# Substitutions in a minibinder against a Thermococcus DUF835 protein

Target, a DUF835 domain-containing protein from an unclassified Thermococcus, possibly a single domain of it: MKIFTLGGASGIFLCDHLEKWELFLTLLNSRKGFVISREPLSFVKRRLGSKEVPVLWLTKVEGENSVHPSRLPYLLQTLVDFMRGEDAPKVVLLDGFEYLVLENGFKPVFKFLTSLKDYALLNNTIVLLPLSKKAFDEREYAMLSKEFPRARSRE

Starting binder, 64 residues: VDPGRLKWLRRIERLLEELMERLRRKGASPERQERFRAALWMAYFRSDFNEEDMERMRRWVESV

Folding the sequences together gives this model.
């Protein structure tokens, strides 16, 4: 199993959708966790097993544990409250990035992410951001790559 | 860490605190508080936020 080598790291890190759960669960072993999920809560809970991790379902379906993709301010506040909760290392799985971009546009979501990154850096938090490179044009992906490192080191 | 970006975020947070205090004094509902908080954040997210934008936002908050 490959694990990124950014021990003591914080901030936002890009990863592939295929590796998002492997990376998240590995980091969760020594951290408090939070999941923003594109998948329904039942699927997420099976992945988590008995682990007690807060989950919000990113969806237009109304529900107690759901959040509409247009609600970037609510997402920001929810994650910042989690980051500031305990003085402990933290990990967030922020799935549904392409869905957020579809709903809000690239620029607002990018601004949301750079804001979130600064809070993560201040609060000993790793945010995993799964994405598909081909969902973005060349300029957009260049901006993402310049601002956010990948979870896996080339070392 | 970008010190300039962090300075902007701290200014936004102070403005949000003032907005929430003003709304609370007026007995605003939780739904109204959420709408106003969201409006301020979305203005920040949707623009290349500069000093003119900050002054406009400050005046808006003061009118609450």
């Amino acid at each position: 199993m490959k694990i990124f080598t950014l021990g003591g790291a914080s901030g936002i890190f890009l990863c592939d959708h295929l590796e998002k759960w492997e990376l998240f669960l590995t980091l969760l072993n020594s951290r408090k966790g939070f999941v923003i999920s594109r998948e329904p809560l039942s699927f997420v809970k099976r992945r988590l097993g008995s682990k007690e991790v807060p989950v919000l379902w990113l969806t237009k379906v109304e529900g107690e544990n759901s959040v509409h993709p247009s609600r970037l301010p609510y997402l920001l506040q929810t994650l910042v409250d989690f980051m500031r909760g305990e003085d402990a290392p933290k990990v967030v799985l922020l799935d549904g990035f392409e869905y957020l971009v579809l709903e809000n546009g690239f620029k607002p979501v990018f601004k949301f992410l750079t804001s979130l990154k600064d809070y993560a850096l201040l609060n000993n938090t790793i945010v995993l951001l799964p994405l598909s490179k081909k969902a973005f044009d060349e300029r957009e992906y260049a901006m993402l790559s310049k601002e956010f490192p990948r979870a896996r080191s080339r070392e | 860490v970008d010190p300039g970006r962090l300075k902007w975020l701290r200014r936004i947070e102070r403005l949000l605190e003032e907005l929430m205090e003003r709304l609370r004094r007026k007995g605003a509902s939780p739904e109204r508080q959420e709408r106003f908080r969201a409006a301020l954040w979305m203005a920040y997210f949707r623009s290349d936020f500069n000093e003119e934008d900050m002054e406009r936002m400050r005046r808006w908050v003061e009118s609450v």

The site was mostly helical. Binder helix 1 lay along target S115, D118 and Y119, while helix 2 covered a nonpolar patch of target L72, P73, L76, P108 and F112, bordered by K111. All structures and binding outcomes were computed, and none came from experiment. Each trial was compared with the parent, the best design up to that point.

## Trial 1: F45M

Binder F45, on helix 2, rested against target L72, P73, P108, K111 and F112. Under F45M, the interface was predicted to become much weaker. The variant could not be placed reliably on the target. A flexible methionine probably could not replace the ring's broad surface.

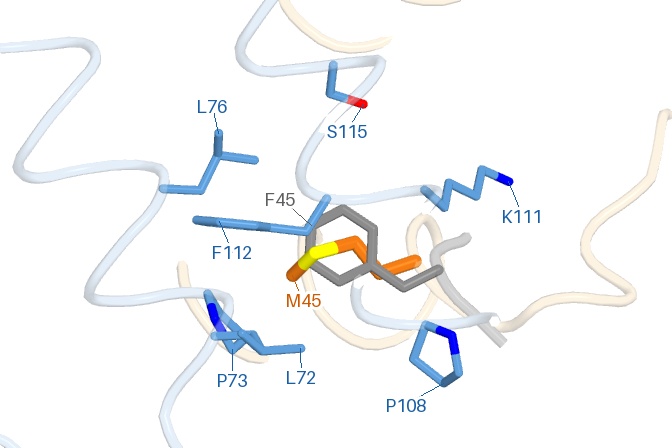
F45M beside target L72, P73, P108 and F112, with the old side chain gray, the new one orange and target residues blue. In every panel, a dashed line is a polar contact in that particular model; the discussion ignores those that don't recur across predictions.

## Trial 2: E13K

Binder E13, on helix 1, formed a salt bridge with target R84 and a hydrogen bond with Y119. With E13K, the binder was expected to bind far less avidly. No dependable binding mode emerged. Lysine cannot accept a hydrogen bond through its side chain, and its charge likely repelled R84.

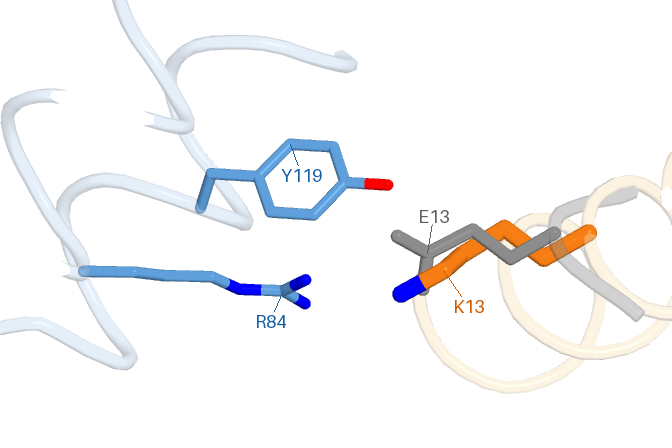
E13K with target R84 and Y119.

## Trial 3: R5Q+R37W

Binder R5, on helix 1, touched target T114 and formed salt bridges with D118 and E147, but lay near the like-charged K117. Binder R37, on helix 2, had no consistent contact. R5Q+R37W made the binder bind better in the prediction, and this design became the parent.

Q5 hydrogen-bonded to target T114 and D118, W37 lay against P73, Y74 and Q77, and binder M42 gained contact with L72. This trial alone could not divide the credit.

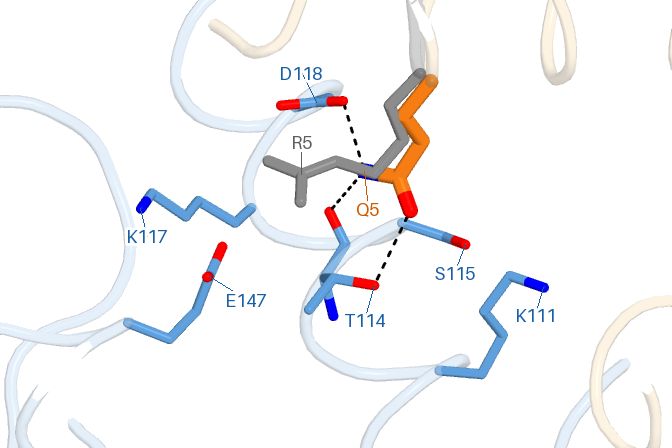
R5Q with target T114, K117, D118 and E147.

## Trial 4: Q5M+F45Y

Binder Q5 hydrogen-bonded to target T114 and D118, and F45 filled the nonpolar patch. Under Q5M+F45Y, the modelled interface became much weaker, and the binder's position was uncertain. Lost hydrogen bonds, a hydroxyl forced among nonpolar side chains, or both could have been responsible.

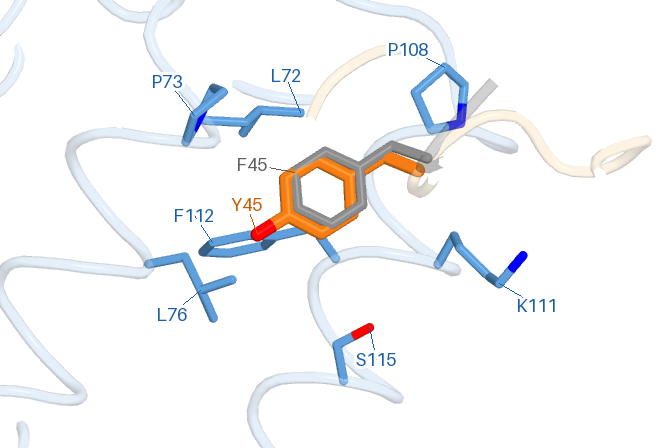
F45Y, laid onto the parent's pose, with target L72, L76, P108 and F112.

## Trial 5: L9I

Binder L9, on helix 1, touched target S115 and D118. With L9I, the binder was predicted to bind about as before, so the parent stayed. I9 kept both contacts and added Y119, while binder Q5 lost hold of T114. An aliphatic side chain of the same size apparently served equally well.

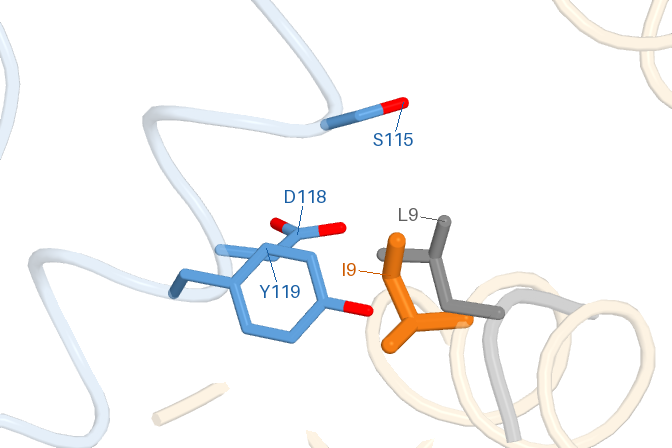
L9I with target S115, D118 and Y119.

## Trial 6: Y44E

Binder Y44, on helix 2, leaned on target K111 and hydrogen-bonded to it through the backbone. Y44E made predicted binding far worse, leaving no reliable placement. Although glutamate could in principle pair with lysine, the ring's contact with the long K111 side chain probably mattered more.

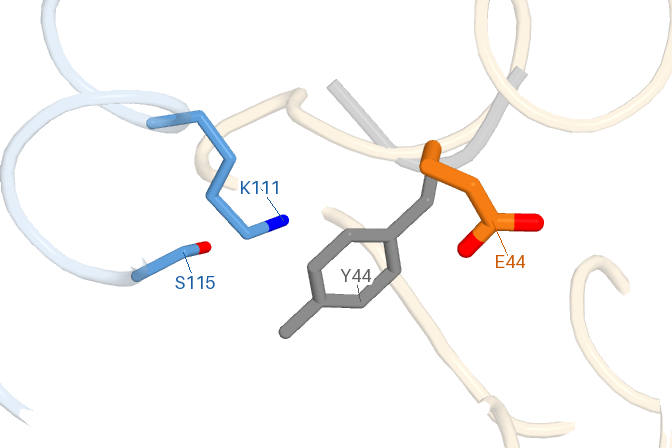
Y44E, laid onto the parent's pose, with target K111 and S115.

## Trial 7: Q5R

Binder Q5 hydrogen-bonded to target T114 and D118, and this substitution restored the original arginine. Under Q5R, the computed interface became neither stronger nor weaker, and Q5 was kept. R5 recovered its salt bridges with D118 and E147, along with its proximity to K117. The gain in trial 3 therefore seemed to come mainly from W37 covering additional target surface.

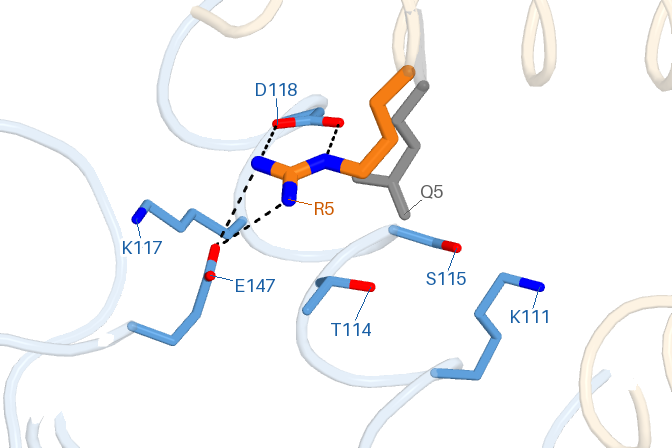
Q5R with target T114, K117, D118 and E147.

## Trial 8: A38S

Binder A38, on helix 2, touched target P73. With A38S, the binder was expected to bind more avidly, and the variant became the parent. S38 touched the same proline and gained no partner, so the contacts did not explain the improvement.

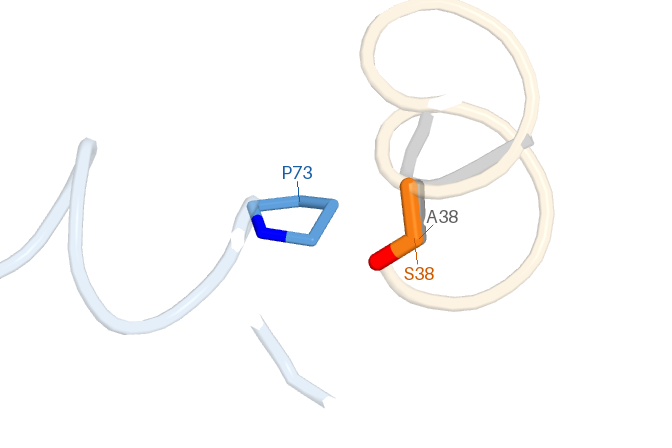
A38S with target P73.

## Trial 9: F49D

Binder F49, in the loop after helix 2, only grazed target K111. F49D made the binder bind better in the model and was carried forward.

D49 formed a salt bridge with K111. Binder S47 gained another hydrogen bond to K111, and R46 a backbone hydrogen bond to target K107. Helix 1 lost the Q5 hydrogen bond to T114, the L9 contact with S115 and the E13 salt bridge with R84. An acid likely suited this lysine-rich edge better than a little-used ring.

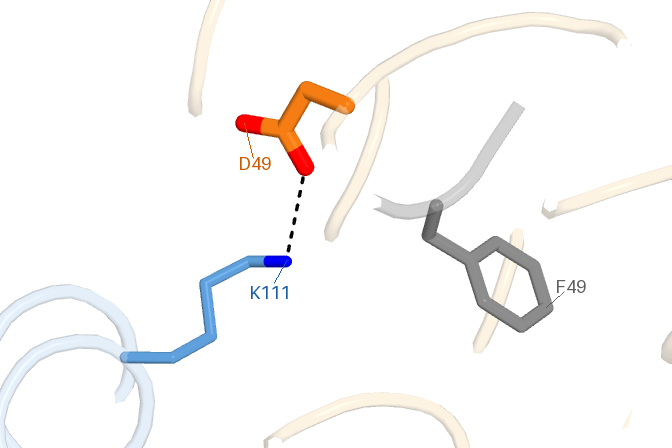
F49D with target K111.

## Trial 10: E13K

In this parent, binder E13 touched and hydrogen-bonded to target Y119, without bridging to R84. Under E13K, the interface was predicted to become much weaker. K13 lost the Y119 contacts and sat close to R84, supporting the earlier inference of charge repulsion.

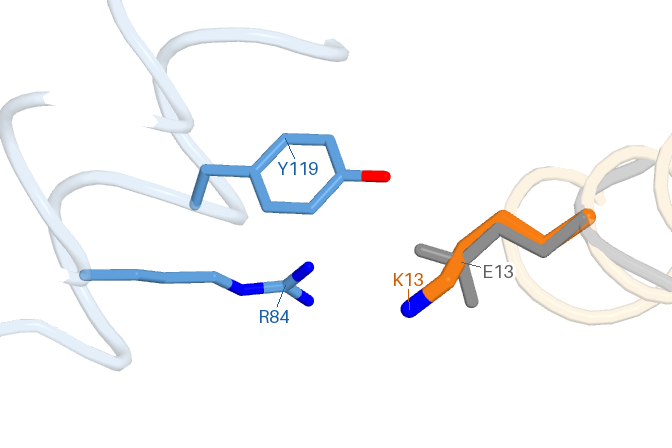
E13K with target R84 and Y119.

## Trial 11: R46N

Binder R46, at the end of helix 2, touched target P108 and made a backbone hydrogen bond to K107. With R46N, the binder was expected to bind much as before, and R46 stayed. N46 kept both interactions, suggesting that neither needed arginine's length or charge.

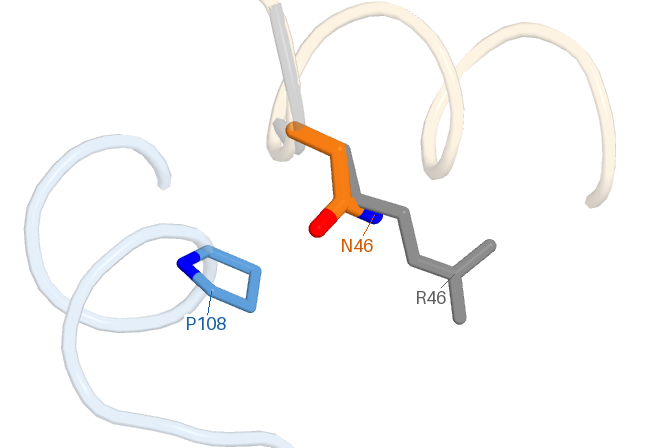
R46N with target P108.

## Trial 12: F45M

Binder F45 now contacted target L72, P73, L76, P108, K111 and F112. F45M made predicted binding worse, though less drastically than in trial 1. M45 still reached four of these residues but lost P73 and K111. The improved interface may have held the binder in place while methionine filled the patch incompletely.

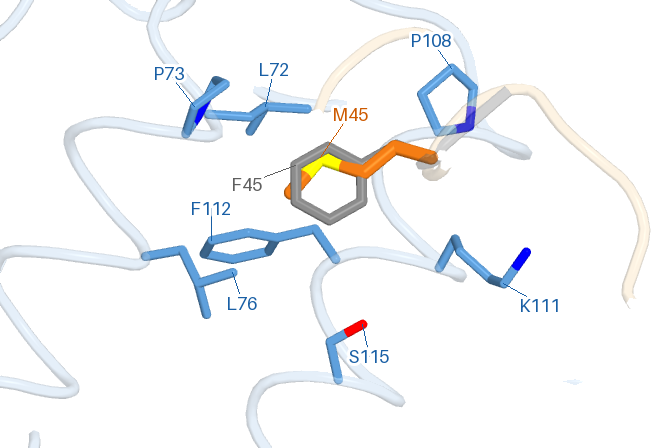
F45M with target L72, P73, L76, P108, K111 and F112.

## Trial 13: E13M

Binder E13 lay against target Y119 and hydrogen-bonded to it. Under E13M, the modelled interface became much weaker. M13 only brushed Y119. Because a neutral replacement was also costly, repulsion could not be the whole explanation at this position, and the glutamate's hydrogen bond probably mattered in itself.

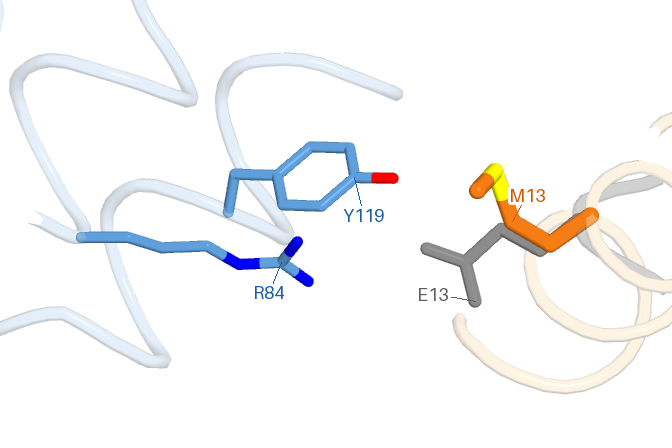
E13M with target R84 and Y119.

## Trial 14: L9M+M42R

Binder L9 touched target D118 and Y119, while M42, on helix 2, touched L72 and P73. With L9M+M42R, the binder was predicted to bind far less avidly. M9 kept its partners and binder E13 regained the R84 salt bridge, but R42 lost L72. A charge beside the nonpolar patch was a plausible cause, although neither substitution was tried alone.

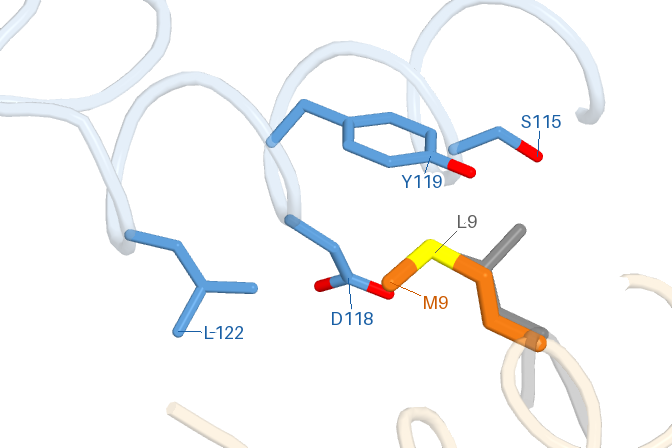
L9M with target S115, D118, Y119 and L122.

## Trial 15: S38N

Binder S38 sat against target P73. S38N made no appreciable difference to predicted binding, and serine was retained. N38 made only slight contact with P73, so close packing at this position seemed unnecessary.

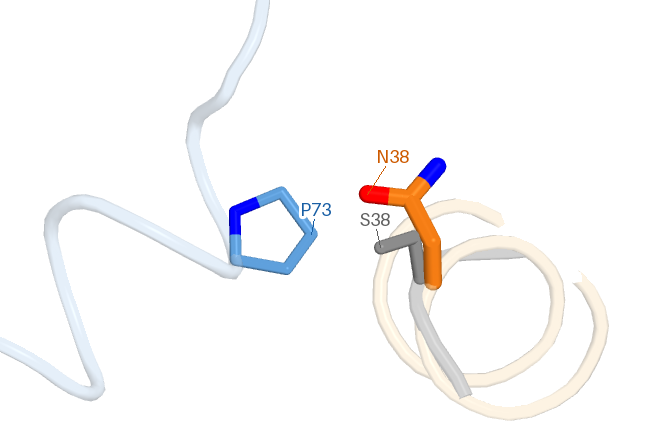
S38N with target P73.

## Trial 16: L9F

Binder L9 rested on target D118 and Y119. Under L9F, the computed interface became much weaker. F9 kept both contacts, but binder W37, on the other helix, lost target P73 and Q77. The bulkier ring may have shifted how the binder sat, a cost that isoleucine had avoided.

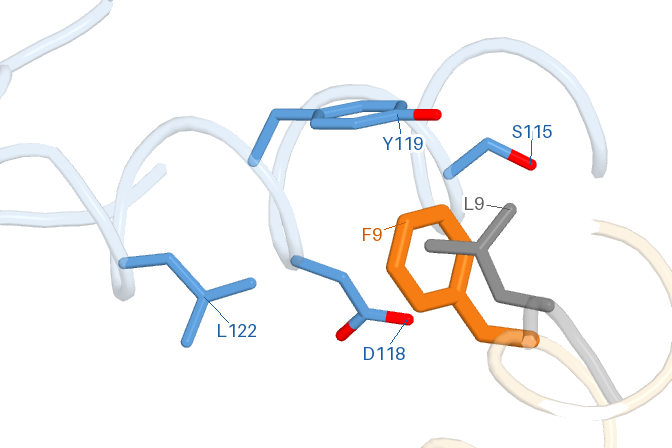
L9F with target S115, D118, Y119 and L122.

## The final design

The best design was that of trial 9, carrying R5Q+R37W+A38S+F49D. It was predicted to bind far better than the start, with a confidently modelled interface.

Final binder: VDPGQLKWLRRIERLLEELMERLRRKGASPERQERFWSALWMAYFRSDDNEEDMERMRRWVESV

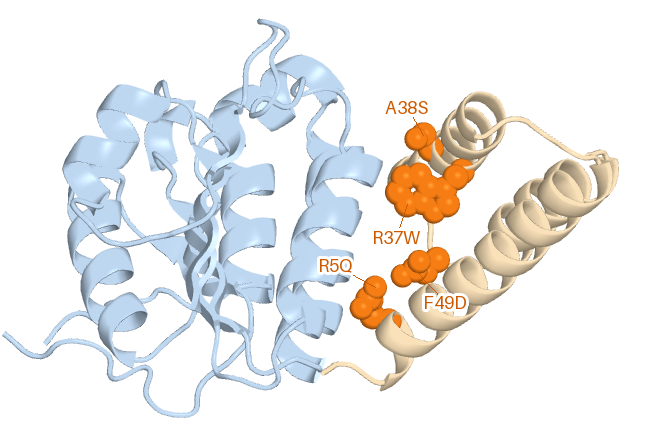
The final complex, with the target pale blue, the binder pale orange and side chains that differ from the start as orange spheres.

## What this target wants from a binder

The predictions favored an aromatic core on binder helix 2: F45 in the patch around target L72, L76, P108 and F112, Y44 against K111, and W37 over P73, Y74 and Q77. Binder W41 and M42 added nonpolar contact, though neither was varied alone.

Around that core, they favored acids facing the target's basic residues. Binder D49 paired with K111, while the unvaried D48 and E34 paired with K107 and R71. Helix 1 did best with E13 hydrogen-bonded to target Y119 and leucine or isoleucine at position 9. Binder position 5 accepted glutamine or arginine, 46 accepted arginine or asparagine, and 38 favored serine, with asparagine comparable.

The predictions argued against methionine at binder position 45, glutamate at 44, lysine or methionine at 13, and phenylalanine at 9. Q5M+F45Y and L9M+M42R were disfavored as pairs, with the individual effects unresolved.